# Substitutions in a nanobody against a bacterial NFACT domain

Our target is a bacterial NFACT RNA-binding domain-containing protein, possibly just one domain of it. The site takes in its N-terminus, several strands, a helix and nearby loops, and mixes hydrophobic side chains with charges of both signs.

The target sequence: MMPEVFEYVLPGDWIVLAGKTDADNDRLSLKIAKSDDWWFHVRGMPGSHVILRAKKGVEPDRETLKRAAAIAAYHSKARNGGVVAVSCTQARYVSKPPGAKPGTVSIRKEIVLKVHPGIEER

Our starting nanobody: EVQLVESGGGLVQAGESLRLSCAASGSISGAIILGWYRQPPGKQREGVAAIFVGDSIYYAESVKGRFAISKANAKNTVYLQMNSLRPEDTAVYYCKVSRSGRSYWGQGTQVTVSS

Structure prediction before any mutation:
């Protein structure tokens, strides 16, 4: 089934995709994301998988990463909360453990960004 | 505002090929998702194939290996090559372009595959 996603454009024409369901999250993270894409998910609670599409030869600055993390927090159980911890890694470090339920993945090389939930694009 | 016009549908026998075209009235180079959907008789519309920004491609399992999606940015056109067609591929096929959270749809083109 084709993945359903939310779409966002950030300053610098950075593209963010967020999964709508657990099955969409799996397809986004494992089939659509490319190895150098940045991956985001709130820590310790249900939420969308979020990718920031990598650009060749260009690294996102920390503000761009924090905006993508804020989108992940917005698409989570913590939407209406304060500061939220969001896991961030590259898609190459995201894998599906055998037998894991839809929407459940394992990650490596995590960094944590603390952000307020939000979908501000420009 | 983008207008989309599909063409290339028709009646074919099982095992034959068709190529669908989707001509856009404006640029598709900034699109986030370019997709083909289909609505079989009496059923809900379903996704068939899509090109995501950065050129990752998704195919529905039922068409994987038989269908190929492509685009020509210079012609503002999205294509769907459909090979080894089966009667269950019979549907109205729709082109979709998505950009900044807005979706644009074509009017559809009928594909009928007889046994």
């Amino acid at each position: 089934m084709m993945p359903e996603v939310f779409e966002y454009v950030l300053p610098g024409d950075w593209i963010v995709l967020a999964g709508k369901t657990d099955a969409d999250n799996d397809r986004l993270s494992l089939k659509i994301a490319k190895s150098d894409d940045w991956w985001f998910h709130v820590r310790g609670m249900p939420g969308s998988h979020v990718i920031l599409r990598a650009k060749k030869g260009v690294e996102p600055d920390r503000e761009t990463l924090k905006r993508a993390a804020a989108i992940a927090a917005y698409h989570s159980k913590a939407r209406n909360g304060g500061v939220v911890a969001v896991s961030c890694t590259q898609a190459r470090y995201v894998s599906k453990p055998p037998g894991a339920k839809p929407g459940t993945v394992s990650i490596r090389k995590e960094i944590v960004l603390k952000v307020h939930p939000g979908i501000e694009e420009r | 505002e983008v207008q989309l016009v599909e063409s290339g549908g028709g009646l074919v026998q099982a095992g034959e090929s068709l190529r669908l075209s989707c001509a856009a009235s404006g640029s598709i180079s900034g699109a986030i998702i370019l997709g083909w959907y289909r609505q079989p008789p009496g059923k809900q519309r379903e996704g068939v194939a899509a090109i995501f920004v950065g050129d990752s491609i998704y195919y529905a399992e039922s068409v994987k290996g038989r269908f190929a999606i492509s685009k020509a940015n210079a012609k503002n056109t999205v294509y769907l090559q459909m090979n080894s067609l089966r009667p269950e591929d019979t549907a109205v096929y729709y082109c979709k372009v998505s950009r900044s959270g807005r979706s644009y749809w074509g009017q559809g083109t009928q594909v009928t595959v007889s046994s």

We number sequentially along each chain, without an antibody numbering scheme. Every structure and binding outcome here is computed, and nothing has been measured. Each variant is built on the incumbent, the best design so far, and compared with it.

## Ile32→Tyr + Phe52→Trp + Ser98→Ala

In the binder, Ile32 of CDR1 rests against target Glu7 and Ile15, Phe52 of CDR2 meets target Pro3 and Ile32, and Ser98 of CDR3 hydrogen-bonds to Glu7.

Replacing all three is expected to lower affinity sharply. No reliable complex emerges. Added bulk or the missing hydroxyl could be responsible, but we cannot separate them.

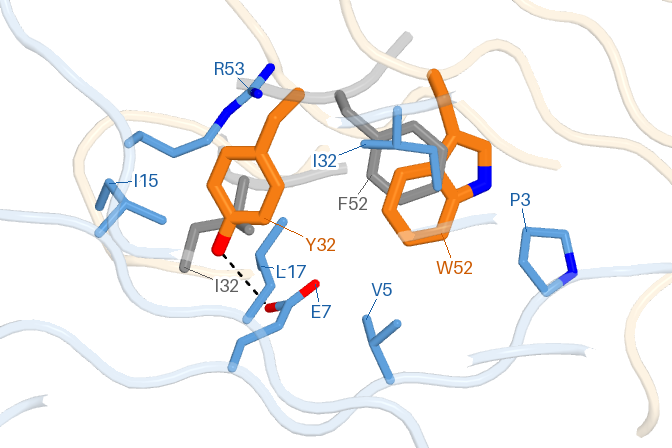
Phe52→Trp and Ile32→Tyr near target Pro3, Glu7, Ile15 and Ile32, with old side chains gray, new ones orange and target residues blue. These views use one predicted model apiece and draw its polar contacts as dashes; the text counts only contacts that most of the models share.

## Ala50→Ser + Tyr58→Val + Ser98→Val

Binder Ala50 touches target Met2, while Ser98 bonds to Glu7. In CDR2, Tyr58 hydrogen-bonds to the target's Met1 backbone and lies against its Met1, Met2, Pro3, Arg27 and Ile32.

The predicted binding outlook is strongly negative. Ser50 only grazes Met2, Val58 loses Met1 and Arg27, and Val98 touches Glu7 without bonding. The binder's framework Tyr37 also leaves Met2, so the losses probably add up.

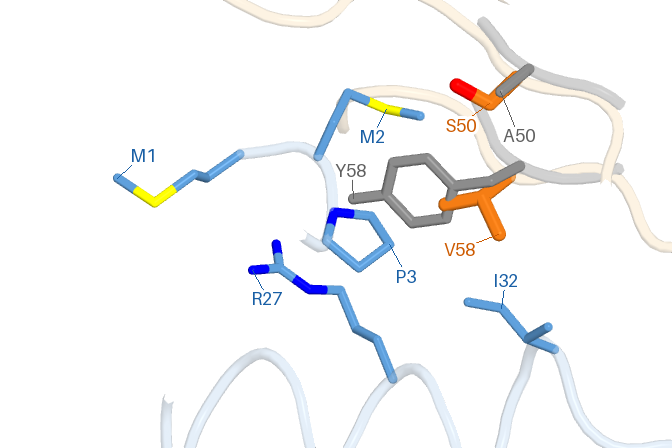
Tyr58→Val and Ala50→Ser beside target Met1, Met2, Pro3, Arg27 and Ile32.

## Ser56→Asp

Ser56, in the binder's CDR2, sits against target Ile32 and hydrogen-bonds to both that residue's backbone and target Arg53.

The model suggests that aspartate leaves affinity far lower than before, and it finds no convincing placement. An acid near arginine looks attractive, but a carboxylate cannot donate a hydrogen bond as a hydroxyl can, which may matter here.

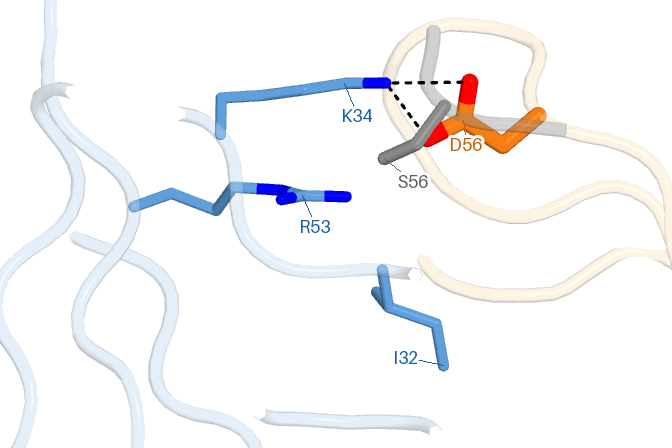
Ser56→Asp near target Ile32, Lys34 and Arg53.

## Val53→Phe + Ser56→Thr + Gly101→Arg

Binder Val53, in CDR2, touches target Ile15 and bonds through its backbone to target Arg53. Ser56 holds the contacts we just saw, and Gly101 of CDR3 hardly reaches target Glu7.

Following these substitutions, the binder is predicted to bind more tightly, and this variant becomes the incumbent. Phe53 spreads across the target's Ile15, Leu17, Ile32, Ile51 and Arg53. Thr56 keeps the Arg53 bond but loses the backbone one. Arg101 meets target Glu7 and Tyr8 and forms a salt bridge with Glu121.

Nearby, binder Gly54 gives up its bond to target Lys34, Asp55 gains salt bridges to Lys34 and Arg53, and Phe52 reaches Met2. Better hydrophobic coverage and charge pairing plausibly both contribute.

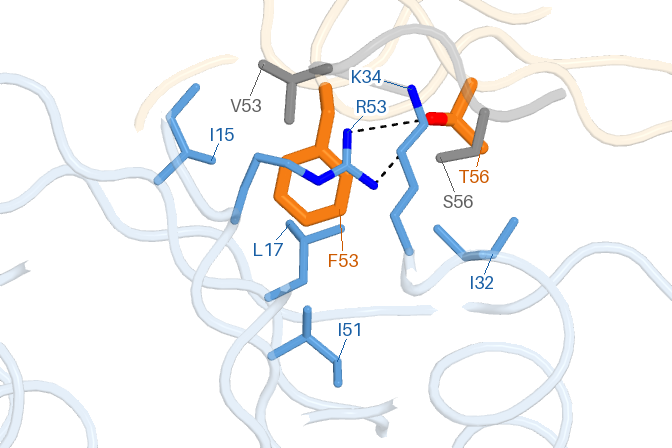
Val53→Phe and Ser56→Thr among target Ile15, Leu17, Ile32, Lys34, Ile51 and Arg53.

## Thr56→Leu

The binder's new Thr56 touches target Ile32 and hydrogen-bonds to target Arg53.

Leucine here is expected to lower affinity greatly, and the complex can no longer be modelled with confidence. Considering aspartate too, we can infer that this position prefers a small side chain with a hydroxyl.

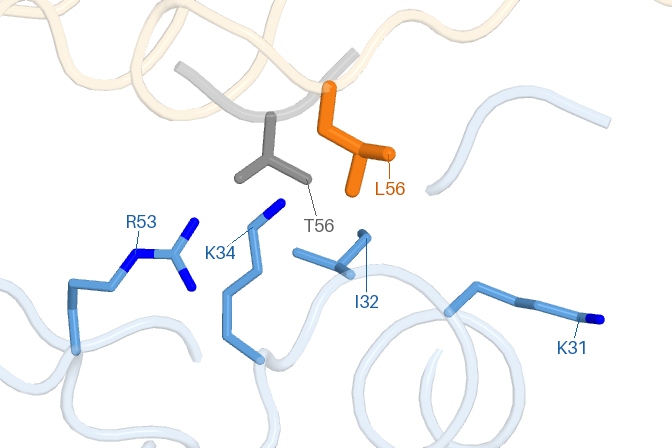
Thr56→Leu near target Lys31, Ile32, Lys34 and Arg53.

## Gly30→Ser + Ser103→Thr

Neither binder residue, Gly30 in CDR1 or Ser103 in CDR3, makes lasting contact with the target.

The computed binding outlook is positive, and we carry both forward. The new residues also stay off the target, but binder Ser100 gains a backbone hydrogen bond to target Glu7 and another bond to Glu121. An indirect adjustment of CDR3 is possible, though neither substitution can be credited alone.

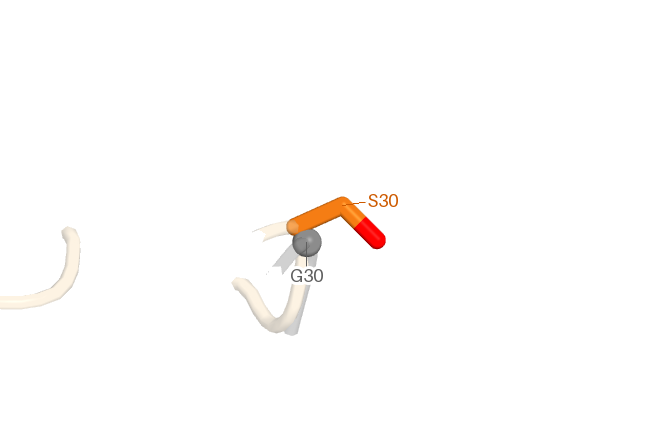
Gly30→Ser, with no target residue close enough to draw.

## Phe52→Tyr + Phe53→Gly + Tyr58→Glu

These are the binder's three CDR2 aromatics. Phe52 contacts target Met2, Pro3 and Ile32, and Phe53 covers the patch around Ile15. Tyr58 bonds to the Met1 backbone and now lies against Met2, Pro3, Arg27 and Lys31.

The model suggests that this combination leaves affinity much lower. Tyr52 bonds to the target's Pro3 backbone, but Gly53 retains just a backbone bond to target Arg53, and Glu58 touches only target Ile32. Binder Ser98 and Ser100 lose their bonds to Glu7. The new bonding probably cannot repay so much lost contact.

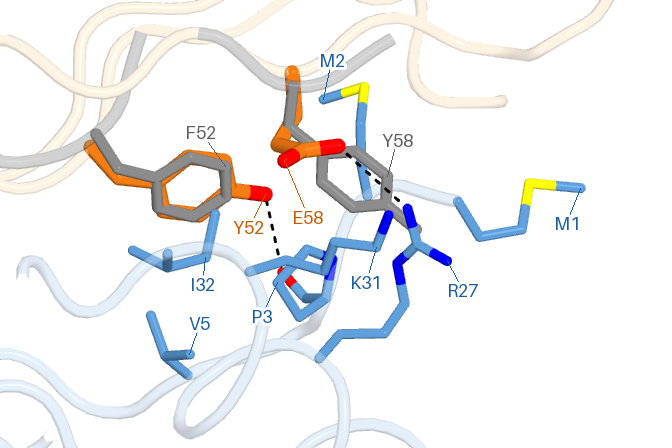
Phe52→Tyr and Tyr58→Glu beside target Met1, Met2, Pro3, Arg27, Lys31 and Ile32.

## Tyr58→Glu

Now binder Tyr58 changes alone, at its place between the target's N-terminus and the helix bearing Arg27 and Lys31.

With glutamate, the binder is predicted to bind far less tightly. Glu58 forms a salt bridge with target Arg27, and binder Lys96 gains one with Glu7. Yet the Met1 bond disappears, and binder Ile32, Phe52 and Phe53 each lose a contact. Charge pairing seems a poor replacement for tyrosine's ring and hydroxyl.

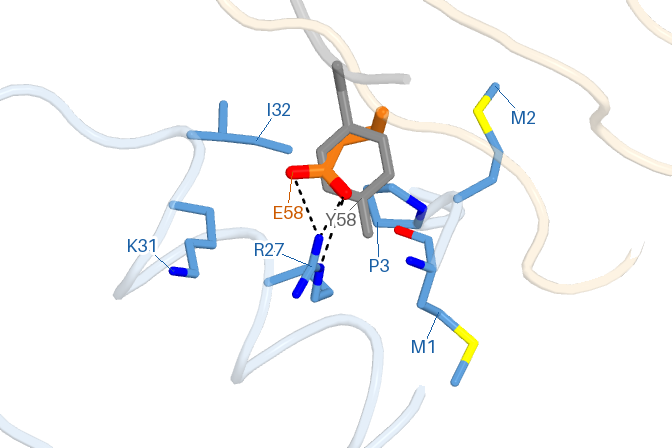
Tyr58→Glu beside target Met1, Met2, Pro3, Arg27, Lys31 and Ile32.

## Ile32→Lys

The binder's Ile32 lies against target Glu7 and Ile15.

Lysine here is expected to lower affinity. It keeps both contacts, adds target Tyr8 and Val9, and forms a salt bridge with Glu7. However, binder Ser100 loses its bonds to Glu7 and Glu121, so the new pairing may come at CDR3's expense.

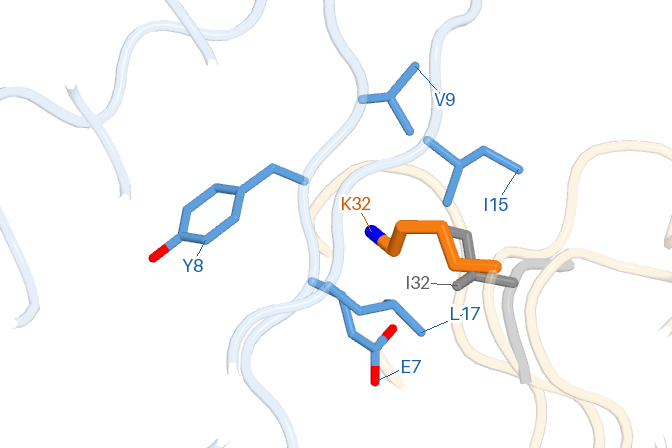
Ile32→Lys near target Glu7, Tyr8, Val9, Ile15 and Leu17.

## Phe53→Val + Arg101→Gly

Binder Phe53 covers the hydrophobic patch and Arg101 pairs with target Glu121. Here both return to their starting identities.

The modelled binding outlook is strongly negative. Val53 reaches only Ile15 within the patch, the Glu121 bridge goes, and binder Asp55 loses both salt bridges. Thr56 is still present, which suggests that the earlier gain relied on one or both of the reverted residues.

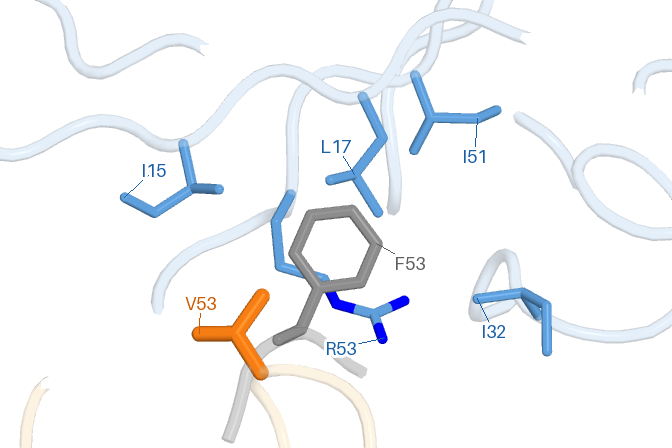
Phe53→Val facing target Ile15, Leu17, Ile32, Ile51 and Arg53.

## Ile33→Thr + Phe53→Ser + Tyr58→Phe

Binder Ile33, in CDR1, touches target Glu7. Phe53 occupies its patch, and Tyr58 bonds to the target's Met1 backbone.

The model suggests that these substitutions leave affinity far below the incumbent's. Thr33 gains a hydrogen bond to Glu7, and Phe58 keeps the ring contacts but loses the Met1 bond. Ser53 leaves the patch, and binder Asp55 loses its bridges. With so much altered, we cannot judge the tyrosine hydroxyl by itself.

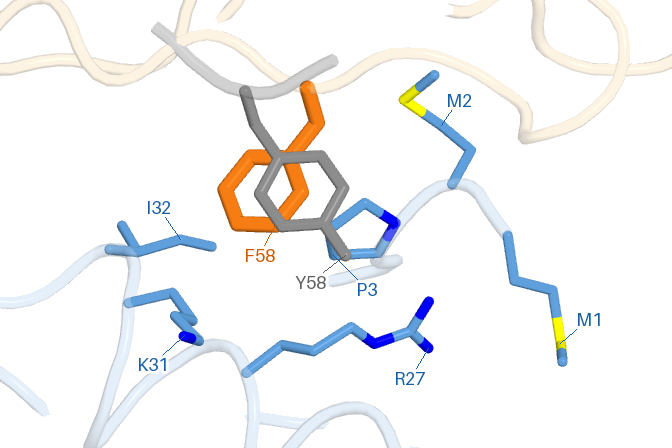
Tyr58→Phe beside target Met1, Met2, Pro3, Arg27, Lys31 and Ile32.

## Ala31→Gly + Phe52→Tyr + Phe53→Gly

Binder Ala31, in CDR1, has no persistent partner. Phe52 meets target Met2, Pro3 and Ile32, and Phe53 covers the adjoining patch.

Following these substitutions, the binder is predicted to bind less tightly. Gly31 stays off the target, Tyr52 bonds to the Pro3 backbone and reaches target Val5, and Gly53 vacates the patch. Binder Tyr58 loses its Met1 bond. The drop is milder than when Tyr52 and Gly53 accompanied Glu58, perhaps because the ring at 58 survives.

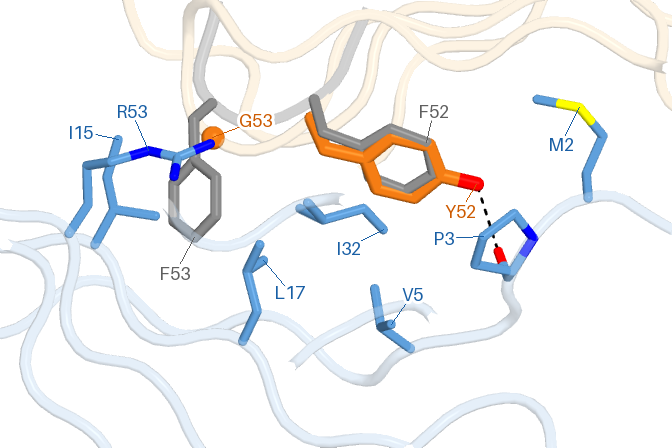
Phe52→Tyr and Phe53→Gly near target Met2, Pro3, Val5, Ile15, Leu17, Ile32 and Arg53.

## Arg102→Val

Arg102, in the binder's CDR3, has no regular contact with the target.

Valine here is expected to raise affinity, and this variant becomes the incumbent. Val102 makes no lasting contact either, so the contacts do not explain the gain.

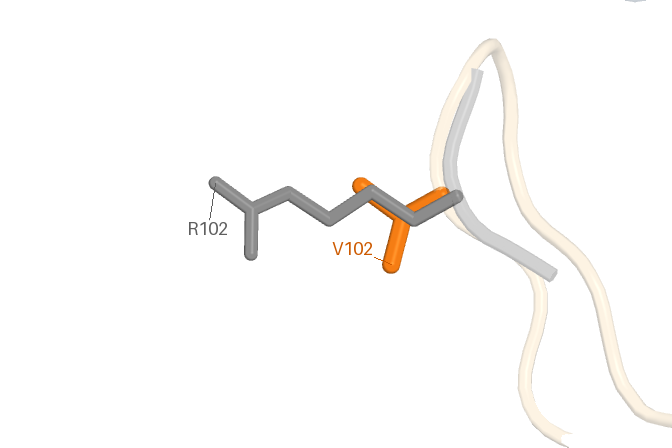
Arg102→Val, with no target residue near enough to show.

## Tyr58→Asp + Arg101→Lys

Binder Tyr58 now hydrogen-bonds to target Arg27 as well as the Met1 backbone, while Arg101 pairs with target Glu121.

The predicted binding outlook is strongly negative. Lys101 preserves its bridge, and Asp58 pairs with target Arg27 and Lys31 but loses Met1 and Pro3. Binder Arg99 loses contact with target Glu7 and Val9, and binder Lys64 comes close to the like-charged Lys31. This echoes the glutamate result at 58, although lysine may share responsibility.

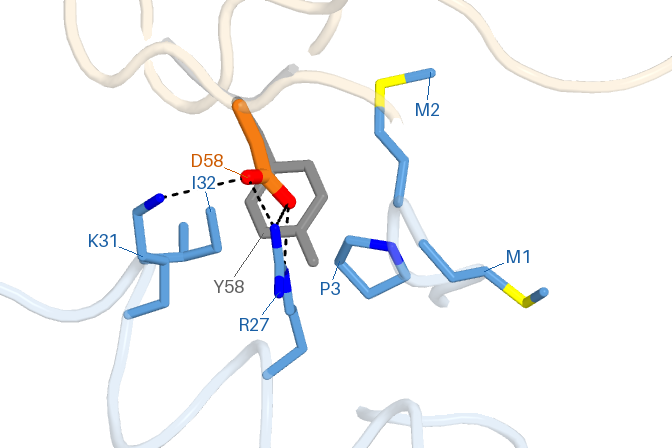
Tyr58→Asp beside target Met1, Met2, Pro3, Arg27, Lys31 and Ile32.

## Phe53→Glu

Binder Phe53 contacts the target's Ile15, Leu17, Ile32, Ile51 and Arg53.

The model suggests that glutamate leaves affinity much lower than before. Glu53 forms a salt bridge with target Arg53 but keeps only Ile15 of the hydrophobic partners, and binder Asp55 loses both bridges. A charge seems ill suited to this largely nonpolar surface.

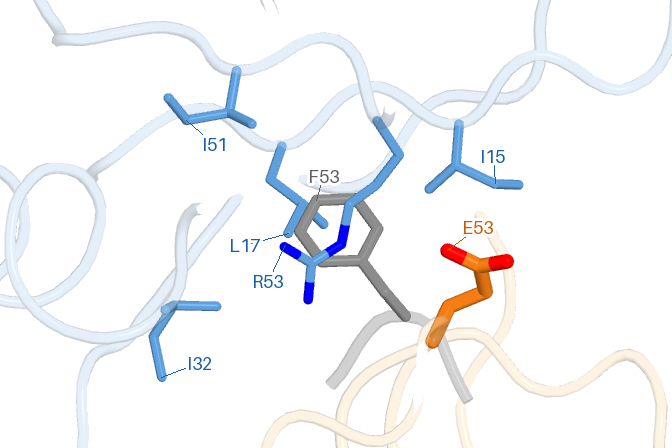
Phe53→Glu facing target Ile15, Leu17, Ile32, Ile51 and Arg53.

## Phe53→Asn

The same binder ring, lying over the same patch, gives way to a neutral amide.

With asparagine, the binder is predicted to bind far less tightly. Asn53 hydrogen-bonds to target Arg53 and touches Ile15, but misses the target's Leu17, Ile32 and Ile51, and binder Asp55's bridges again vanish. Since no charge is added, lost hydrophobic coverage is the likelier common cause.

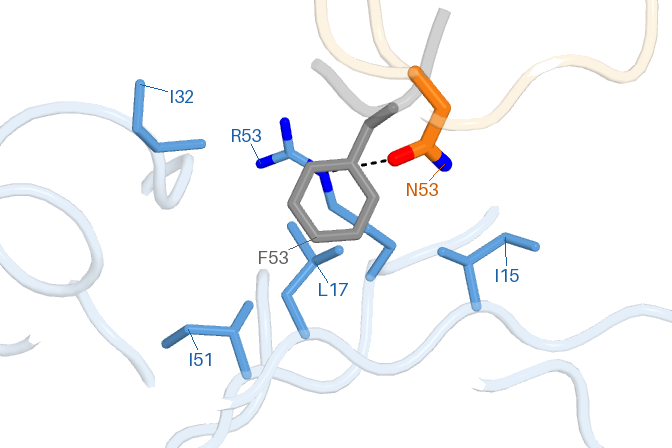
Phe53→Asn facing target Ile15, Leu17, Ile32, Ile51 and Arg53.

## The resulting design

The best design overall carries Gly30→Ser + Val53→Phe + Ser56→Thr + Gly101→Arg + Arg102→Val + Ser103→Thr. It is predicted to bind far better than our starting nanobody, with a confidently modelled interface.

Its sequence: EVQLVESGGGLVQAGESLRLSCAASGSISSAIILGWYRQPPGKQREGVAAIFFGDTIYYAESVKGRFAISKANAKNTVYLQMNSLRPEDTAVYYCKVSRSRVTYWGQGTQVTVSS

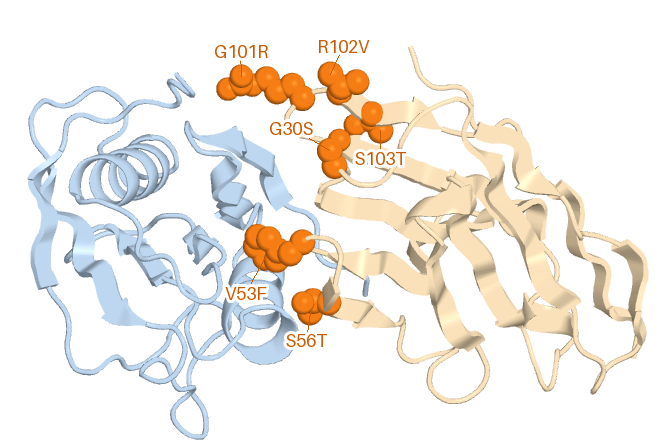
The whole final complex, with the target pale blue, the binder pale orange and side chains that differ from the start as orange spheres.

## What this target wants

The predictions favor an aromatic CDR2. Binder position 53 does best with phenylalanine over the target's Ile15, Leu17, Ile32 and Ile51, and position 58 with tyrosine between the N-terminus and the helix. Phe52 supports them, though it is never varied alone. Position 56 suits serine or threonine, while Asp55 pairs with target Lys34 and Arg53.

Along the target's acidic side, the favored design places binder Ile32 and Ile33 against Glu7, with hydrogen bonds to it from Ser98, Arg99 and Ser100. Arg99 also pairs with target Asp13, and Arg101 with Glu121. Binder positions 30, 102 and 103 show that substitutions outside direct contact may help too.

The predictions argue against small or polar residues at binder position 53, acids at 58, aspartate or leucine at 56, and lysine at 32. Above all, they discourage trading a well-seated hydrophobic side chain for a new salt bridge.